The target is a transcriptional regulator from Halobacteriales.

Target sequence: MIDGVEEEVDMLDRHLEVLQMVVNNEPIGIVKMSNELGYDHHEIRYSLRILEEENLIEPTQQGAITTDETEAFIENWDEQIDDVRTRLTAMKIGE

Starting nanobody, numbered sequentially along its chain: QVQLQESGGGLVQPGGSLRLSCAASGTILPLLRLGWYRQAPGKERELVASITYSGSTKYAESVEGRFTISRDNVKNTLYLQMNSLKPEDTAMYYCRDFRSQSWGQGTQVTVSS

This is the structural model for those sequences.
Amino acid sequence: MIDGVEEEVDMLDRHLEVLQMVVNNEPIGIVKMSNELGYDHHEIRYSLRILEEENLIEPTQQGAITTDETEAFIENWDEQIDDVRTRLTAMKIGE
Amino acid sequence: QVQLQESGGGLVQPGGSLRLSCAASGTILPLLRLGWYRQAPGKERELVASITYSGSTKYAESVEGRFTISRDNVKNTLYLQMNSLKPEDTAMYYCRDFRSQSWGQGTQVTVSS
């Protein structure tokens, strides 16, 4: 049960690492991201698909680039994480 | 700001072992994904190994089976156990925190007869 949550947190971290690579290096392709981050090509491709579905990146012939929504997402991200942290803390059932 | 400091490098004969350490400071938050890079003279810096917070690892093909990355999340410390060292492992080794994109100053590993 908790191991599945930890795996999703690692995957979320990967999505954020990929987003940061695009923000800092756009346009950037999968091969360069894989070489710099050490993730496999299929992992990078999956993260890019998730980010595209969220409208945070878009593909071009020169590689992935950010969208007009990316800056607002980044500005609000810390608050969203704080909300999740608070809800997780409320789930404690031990003494 | 995250600060990283490597140690444990040195001169060793082929077939020998070394253990590198990287101590992190300048933050109260746990570090997430961490890695070891190396750079030989005249070559580009390359990723040697990485480890997630939960302990999942990846290795460069050239070191798999010989090197082991590990971490202590309580001490915010990253390790690299290097066994069966070869002359081609000679390089400056760097610790990296992927989130902050911070690097350490490096520790030299020299494998020579």

All structures and binding effects here are computed, not measured.

True or false: with L29Y/K58R/R99L, the binder's predicted binding weakens. Its Leu29 has no steady contact, Lys58 packs on target Tyr39 and pairs with Asp40 and Glu43, and Arg99 pairs with target Asp13. False; it improves, and this candidate becomes the running best. Tyr29 grazes target Arg85, Arg58 bonds to Glu43 and the Gly38 backbone, and Leu99 rests against Leu16 and Glu17. Binder Arg96 also gains a salt bridge to Glu36. Covering greasy Leu16 may help, though no replacement is isolated.

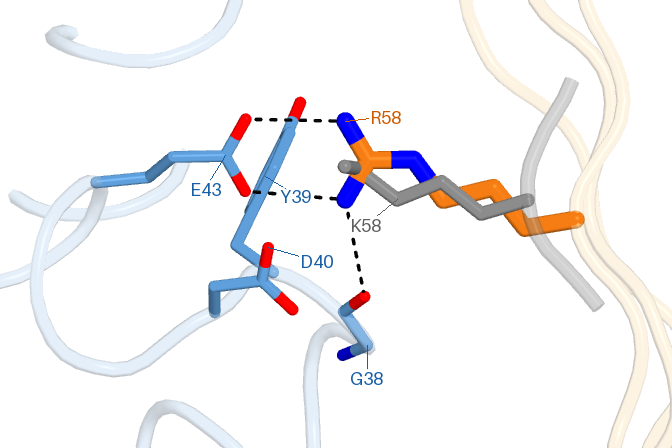
K58R beside target Gly38, Tyr39, Asp40 and Glu43, with the old side chain gray, the new orange and the target blue. Only one of the repeated predictions is pictured each time, with dashes for its possible hydrogen bonds; some don't hold up in repeat predictions, and the text doesn't count them.

Would you expect R33I/R58M/R96Y to loosen the binder's hold? Its Arg33 forms a salt bridge with target Glu17, packs against Tyr39, and hydrogen-bonds to Tyr39 and the Leu37 backbone; Arg58 and Arg96 pair with Glu43 and Glu36. Yes, the predicted hold loosens greatly. No reliable pose emerges, plausibly because neutral side chains leave these glutamates without partners.

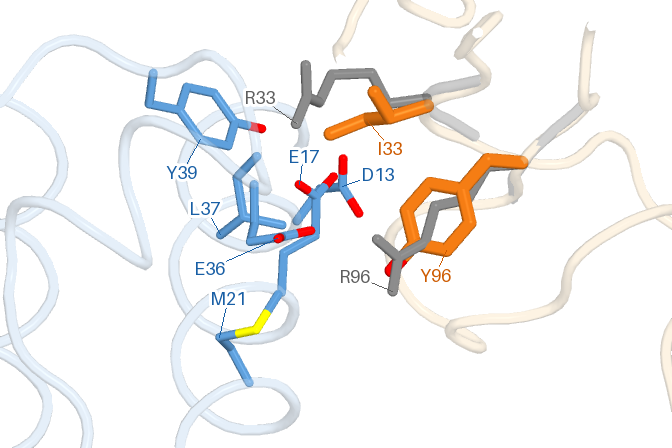
R33I and R96Y near target Glu17, Glu36 and Tyr39, overlaid on the earlier pose.

If the running best acquires R33M/L99P, which direction would binding move? Binder Arg33 engages target Glu17, Leu37 and Tyr39, while Leu99 covers Leu16 and Glu17. Sharply downward, the prediction says. The binder finds no convincing placement. Methionine lacks arginine's charge and hydrogen-bond donors, and proline may distort the CDR3 loop.

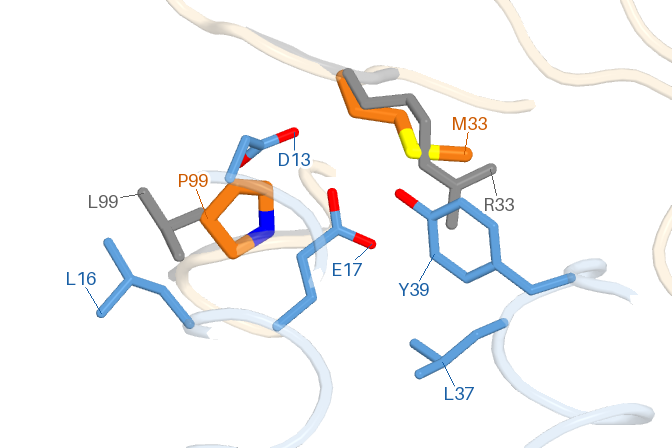
L99P and R33M near target Leu16, Glu17 and Tyr39, overlaid on the earlier pose.

True or false: with I28D/L32P, the binder is predicted to bind less well. In its CDR1 loop, Ile28 makes no lasting contact and Leu32 leans on target Asp13. False; it does better, and both replacements carry forward. Asp28 stays off the target, Pro32 keeps the Asp13 contact, and binder Arg58 now packs on Tyr39. Proline may steady the loop, but the contacts explain little.

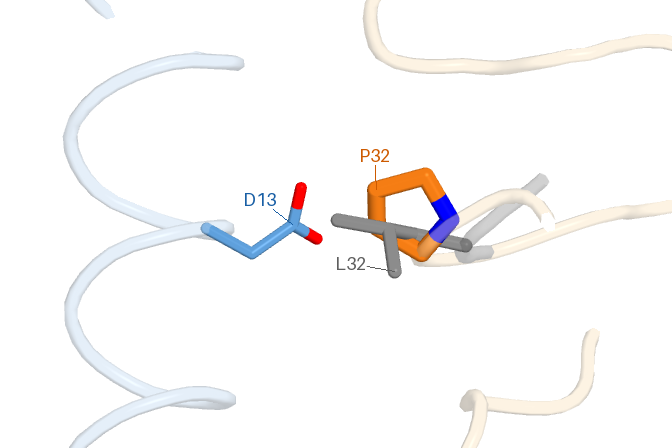
L32P beside target Asp13.

Would you expect R33I/T52S/R58G to loosen the hold? Binder Arg33 pairs with target Glu17, Thr52 brushes Asp10, and Arg58 meets Tyr39 and Glu43. Yes, the modelled hold is far weaker. The pose becomes uncertain, more likely through the lost arginines than through the mild change to serine.

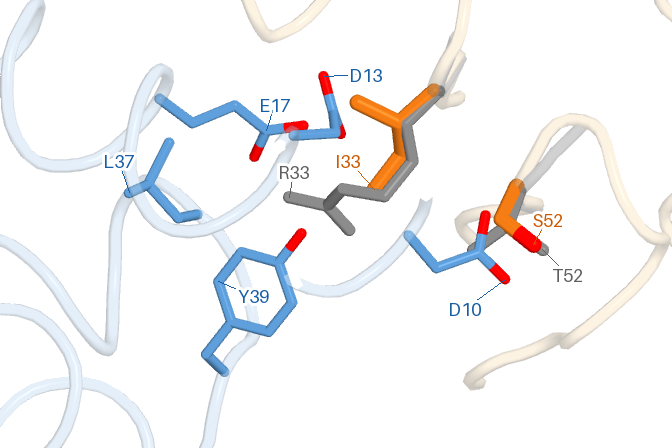
R33I and T52S near target Asp10, Glu17 and Tyr39, overlaid on the earlier pose.

Suppose the running best takes on T52I/F98T/Q101A: which way would binding go? Its Thr52 skims target Asp10, Phe98 lies against Glu17 and Leu37, and Gln101 touches Asn24 and bonds to the Gln20 backbone. Far downward, most likely. No dependable pose remains, even with binder Arg33 intact. Shrinking the CDR3 side chains may remove too much contact surface.

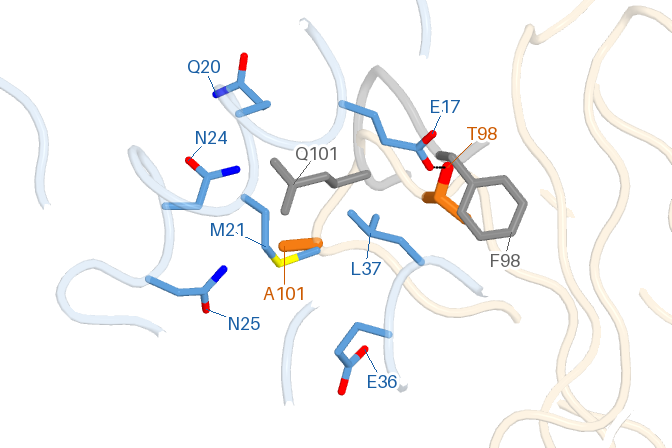
F98T and Q101A near target Gln20, Asn24 and Leu37.

True or false: with R96H/Q101Y, predicted binding falls below the running best. Binder Arg96 pairs with target Glu36, and Gln101 meets Gln20 and Asn24. True, it falls. Tyr101 packs against target Met21 and Asn24 and bonds to Asn25, but His96 holds nothing steadily, and binder Pro32 and Ser54 lose Asp13 and Asp10. Shorter, mostly neutral histidine is probably a poor partner for Glu36.

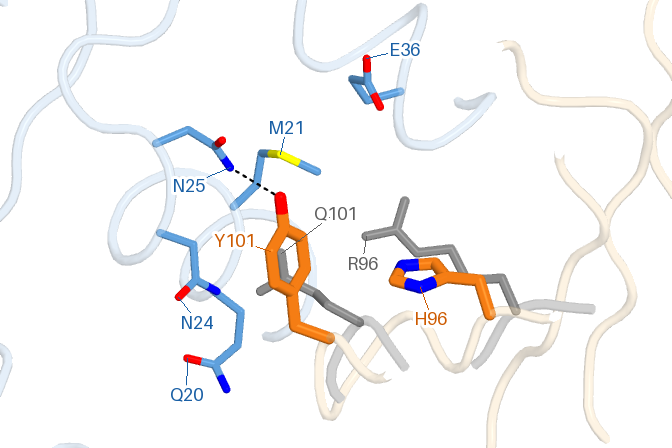
Q101Y and R96H near target Met21, Asn24, Asn25 and Glu36.

Would you expect Y29E/R33K/L99V to slacken the grip? Binder Tyr29 now hydrogen-bonds to target Arg85, Arg33 engages Glu17, Leu37 and Tyr39, and Leu99 covers Leu16 and Glu17. Yes, the computed grip slackens greatly. The model settles on no pose. Lysine keeps the charge but lacks arginine's flat, branched tip, so charge alone may not suffice, although the other replacements could also be responsible.

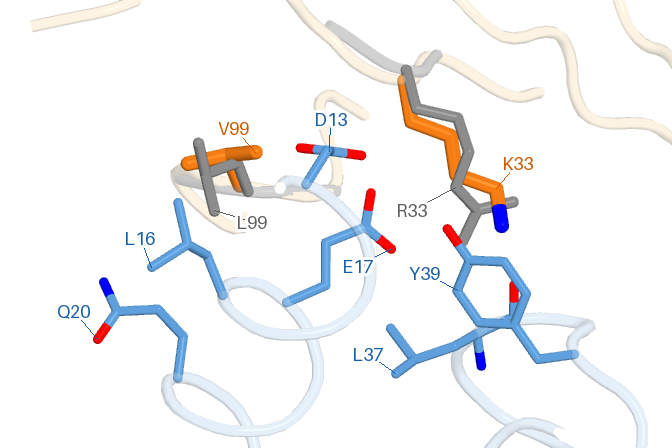
R33K and L99V near target Leu16, Glu17 and Tyr39, overlaid on the earlier pose.

With T52S/F98L/L99R, where would binding head? Binder Thr52 grazes target Asp10, Phe98 touches Glu17 and Leu37, and Leu99 touches Leu16 and Glu17. Steeply downward, by prediction. Ser52 still grazes Asp10, Leu98 keeps only Leu37, and Arg99 touches Leu16 and regains its salt bridge to Asp13, which binder Pro32 leaves. A restored salt bridge is no guarantee of improvement; this spot may prefer leucine's nonpolar shape.

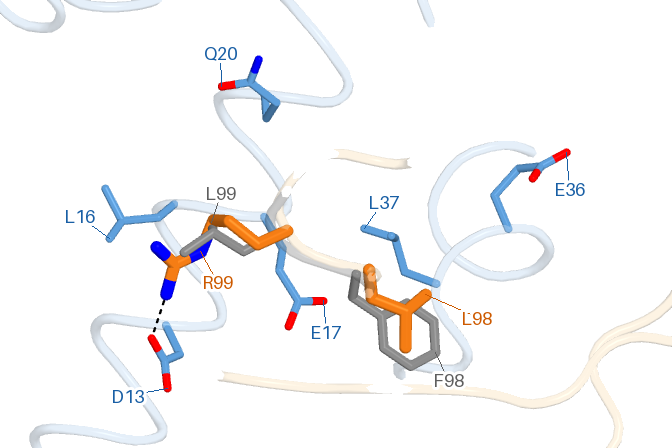
L99R and F98L near target Asp13, Leu16, Glu17 and Leu37.

True or false: R33M/F98K lowers predicted binding. Binder Arg33 and Phe98 both contact target Glu17 and Leu37. True, and by a wide margin. No trustworthy pose is found. Shifting the positive charge to position 98 apparently cannot stand in for Arg33, and may put a charge against nonpolar Leu37.

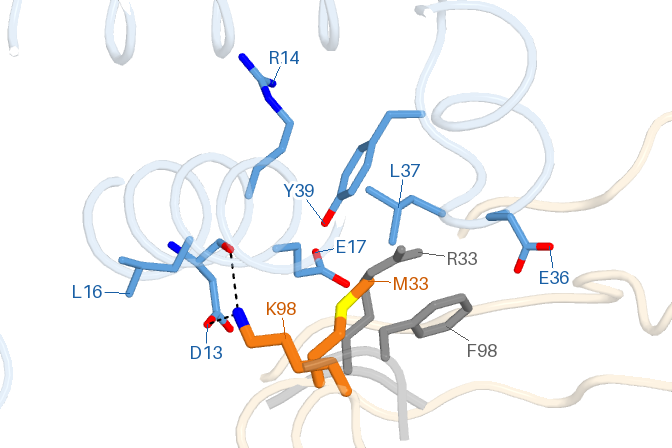
F98K and R33M near target Glu17, Leu37 and Tyr39.

Would you expect R58F/R96K to loosen the hold? Binder Arg58 meets target Tyr39 and Glu43, and Arg96 pairs with Glu36. Yes, the predicted hold loosens a great deal. Phe58 makes no steady contact, and Lys96 bonds only to the Glu36 backbone. Losing these salt bridges is the likely cost.

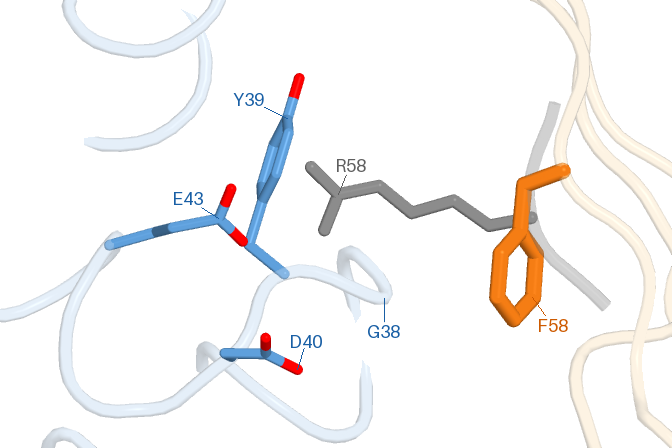
R58F near target Gly38, Tyr39, Asp40 and Glu43.

If the running best acquires R33Y/F98Y/L99R, which direction would binding move? Its Arg33, Phe98 and Leu99 all touch target Glu17, with Leu37, Tyr39 and Leu16 alongside. Far downward, most likely. The placement is unreliable. An earlier candidate with Arg99 kept its pose, so suspicion falls on the tyrosines, particularly Tyr33, which cannot form a salt bridge.

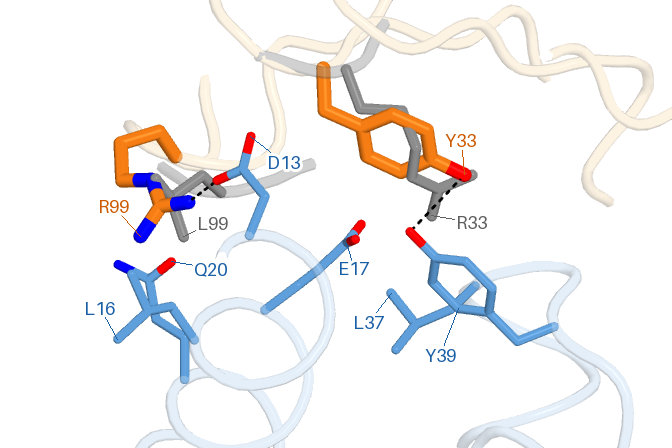
R33Y and L99R near target Leu16, Glu17 and Tyr39, overlaid on the earlier pose.

True or false: Y29W/R33G leaves a weaker predicted binder. Its Tyr29 bonds to target Arg85, and Arg33 to Glu17, Leu37 and Tyr39. True, much weaker. No clear pose results, presumably because glycine offers no side chain to those partners; tryptophan also lacks tyrosine's hydroxyl.

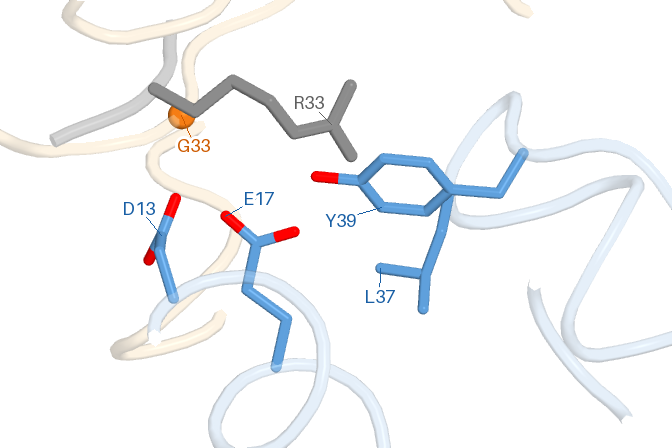
R33G near target Glu17, Leu37 and Tyr39.

Would you expect T52P/L99F to ease the binder's grip? Its Thr52 lightly touches target Asp10, and Leu99 sits against Leu16 and Glu17. Yes, the modelled grip drops sharply. Pro52 has no lasting contact, while Phe99 packs on Leu16 and bonds through its backbone to Gln20. Binder Leu47 gains target Gly38, but Tyr29, Pro32 and Ser54 lose their partners, suggesting that the proline or the bulkier ring shifts the binder.

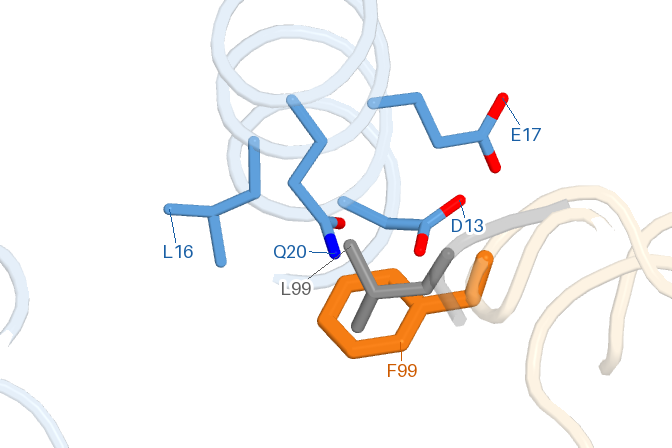
L99F near target Asp13, Leu16, Glu17 and Gln20.

Given L99N/Q101E, which way would binding go? Binder Leu99 covers target Leu16 and Glu17, and Gln101 meets Gln20 and Asn24. Strongly downward, in the prediction. Asn99 bonds to Asp13 and, through its backbone, Gln20; Glu101 packs on Gln20 and bonds to Asn24; binder Pro32 loses Asp13. The new hydrogen bonds apparently cannot repay uncovering Leu16, and extra negative charge may suit this acidic surface poorly.

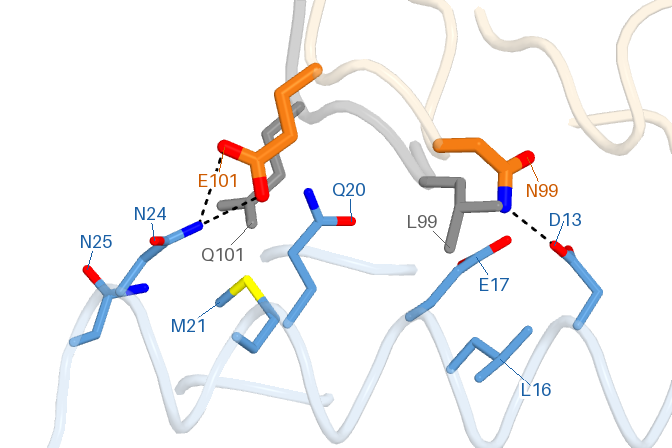
L99N and Q101E near target Asp13, Leu16, Gln20 and Asn24.

True or false: with L31P/F98M, predicted binding slips behind the running best. Binder Leu31 has no steady contact, and Phe98 rests on target Glu17 and Leu37. False; it moves ahead, and both replacements are kept. Pro31 stays off the target and Met98 touches only Leu37, so the contacts do not explain the gain. A stiffer CDR1 or methionine's flexible fit might.

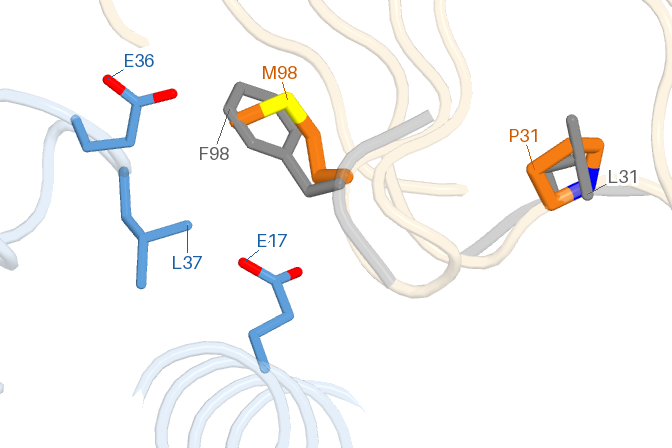
F98M and L31P, with target Glu17, Glu36 and Leu37.

Would you expect L99N/Q101F to loosen the hold? Binder Leu99 packs against target Leu16 and Glu17, while Gln101 lies on Gln20 and bonds to its backbone. Yes, the computed hold loosens. Asn99 again bonds to Asp13 and Gln20, and Phe101 packs on Gln20 and Met21. The ring's packing seemingly fails to offset the lost Leu16 contact and glutamine's hydrogen bond.

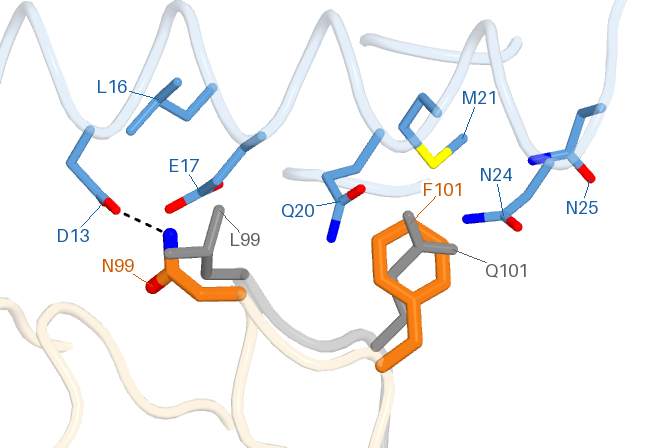
Q101F and L99N near target Asp13, Leu16, Gln20 and Met21.

If the running best acquires R33I/L99F, where would binding move? Binder Arg33 holds target Glu17, Leu37 and Tyr39, and Leu99 covers Leu16 and Glu17. Far downward, most likely. No credible pose appears. Phe99 allowed one earlier, so the missing Arg33 is the likelier cause.

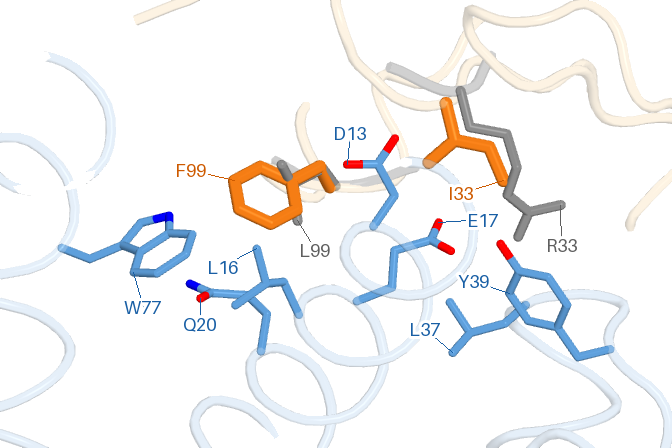
L99F and R33I near target Leu16, Glu17 and Tyr39, overlaid on the earlier pose.

The best design overall carries I28D/L29Y/L31P/L32P/K58R/F98M/R99L. It is predicted to bind far better than the start, with a confidently modelled interface.

Final sequence: QVQLQESGGGLVQPGGSLRLSCAASGTDYPPPRLGWYRQAPGKERELVASITYSGSTRYAESVEGRFTISRDNVKNTLYLQMNSLKPEDTAMYYCRDMLSQSWGQGTQVTVSS

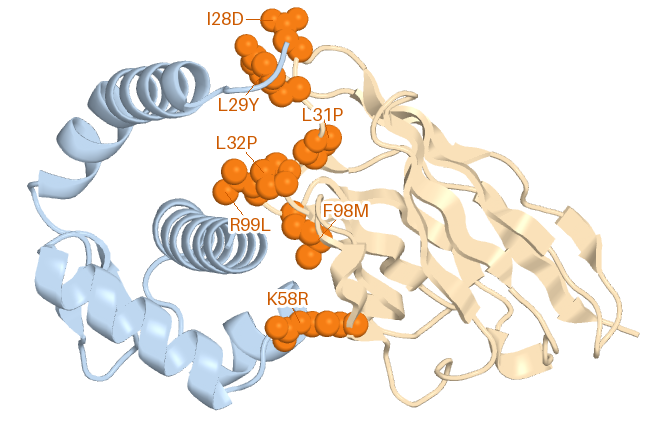
The final complex, target pale blue and binder pale orange, with side chains that differ from the start as orange spheres.

The predictions favor arginines facing this target's glutamates: binder Arg33 at Glu17, Arg58 at Glu43 and Arg96 at Glu36. Arg33, which also holds target Leu37 and Tyr39, looks most important, since every candidate replacing it loses its pose. All replacements came in groups, however, so individual roles remain inferences.

They also favor moderately sized nonpolar side chains at the target's leucines, with binder Met98 on Leu37 and Leu99 on Leu16. Around these, binder Tyr29, Ser54 and Gln101 hydrogen-bond to target Arg85, Asp10 and Gln20, framework Tyr37 bonds to the Glu36 backbone, and Thr52 packs on Asp10. Prolines at binder positions 31 and 32 accompany gains, whereas those at 52 and 99 accompany losses.

The predictions argue against exchanging those arginines, even for lysine, putting polar side chains at 98 or 99, enlarging Leu99, or trading Gln101 for an aromatic ring or a negative charge.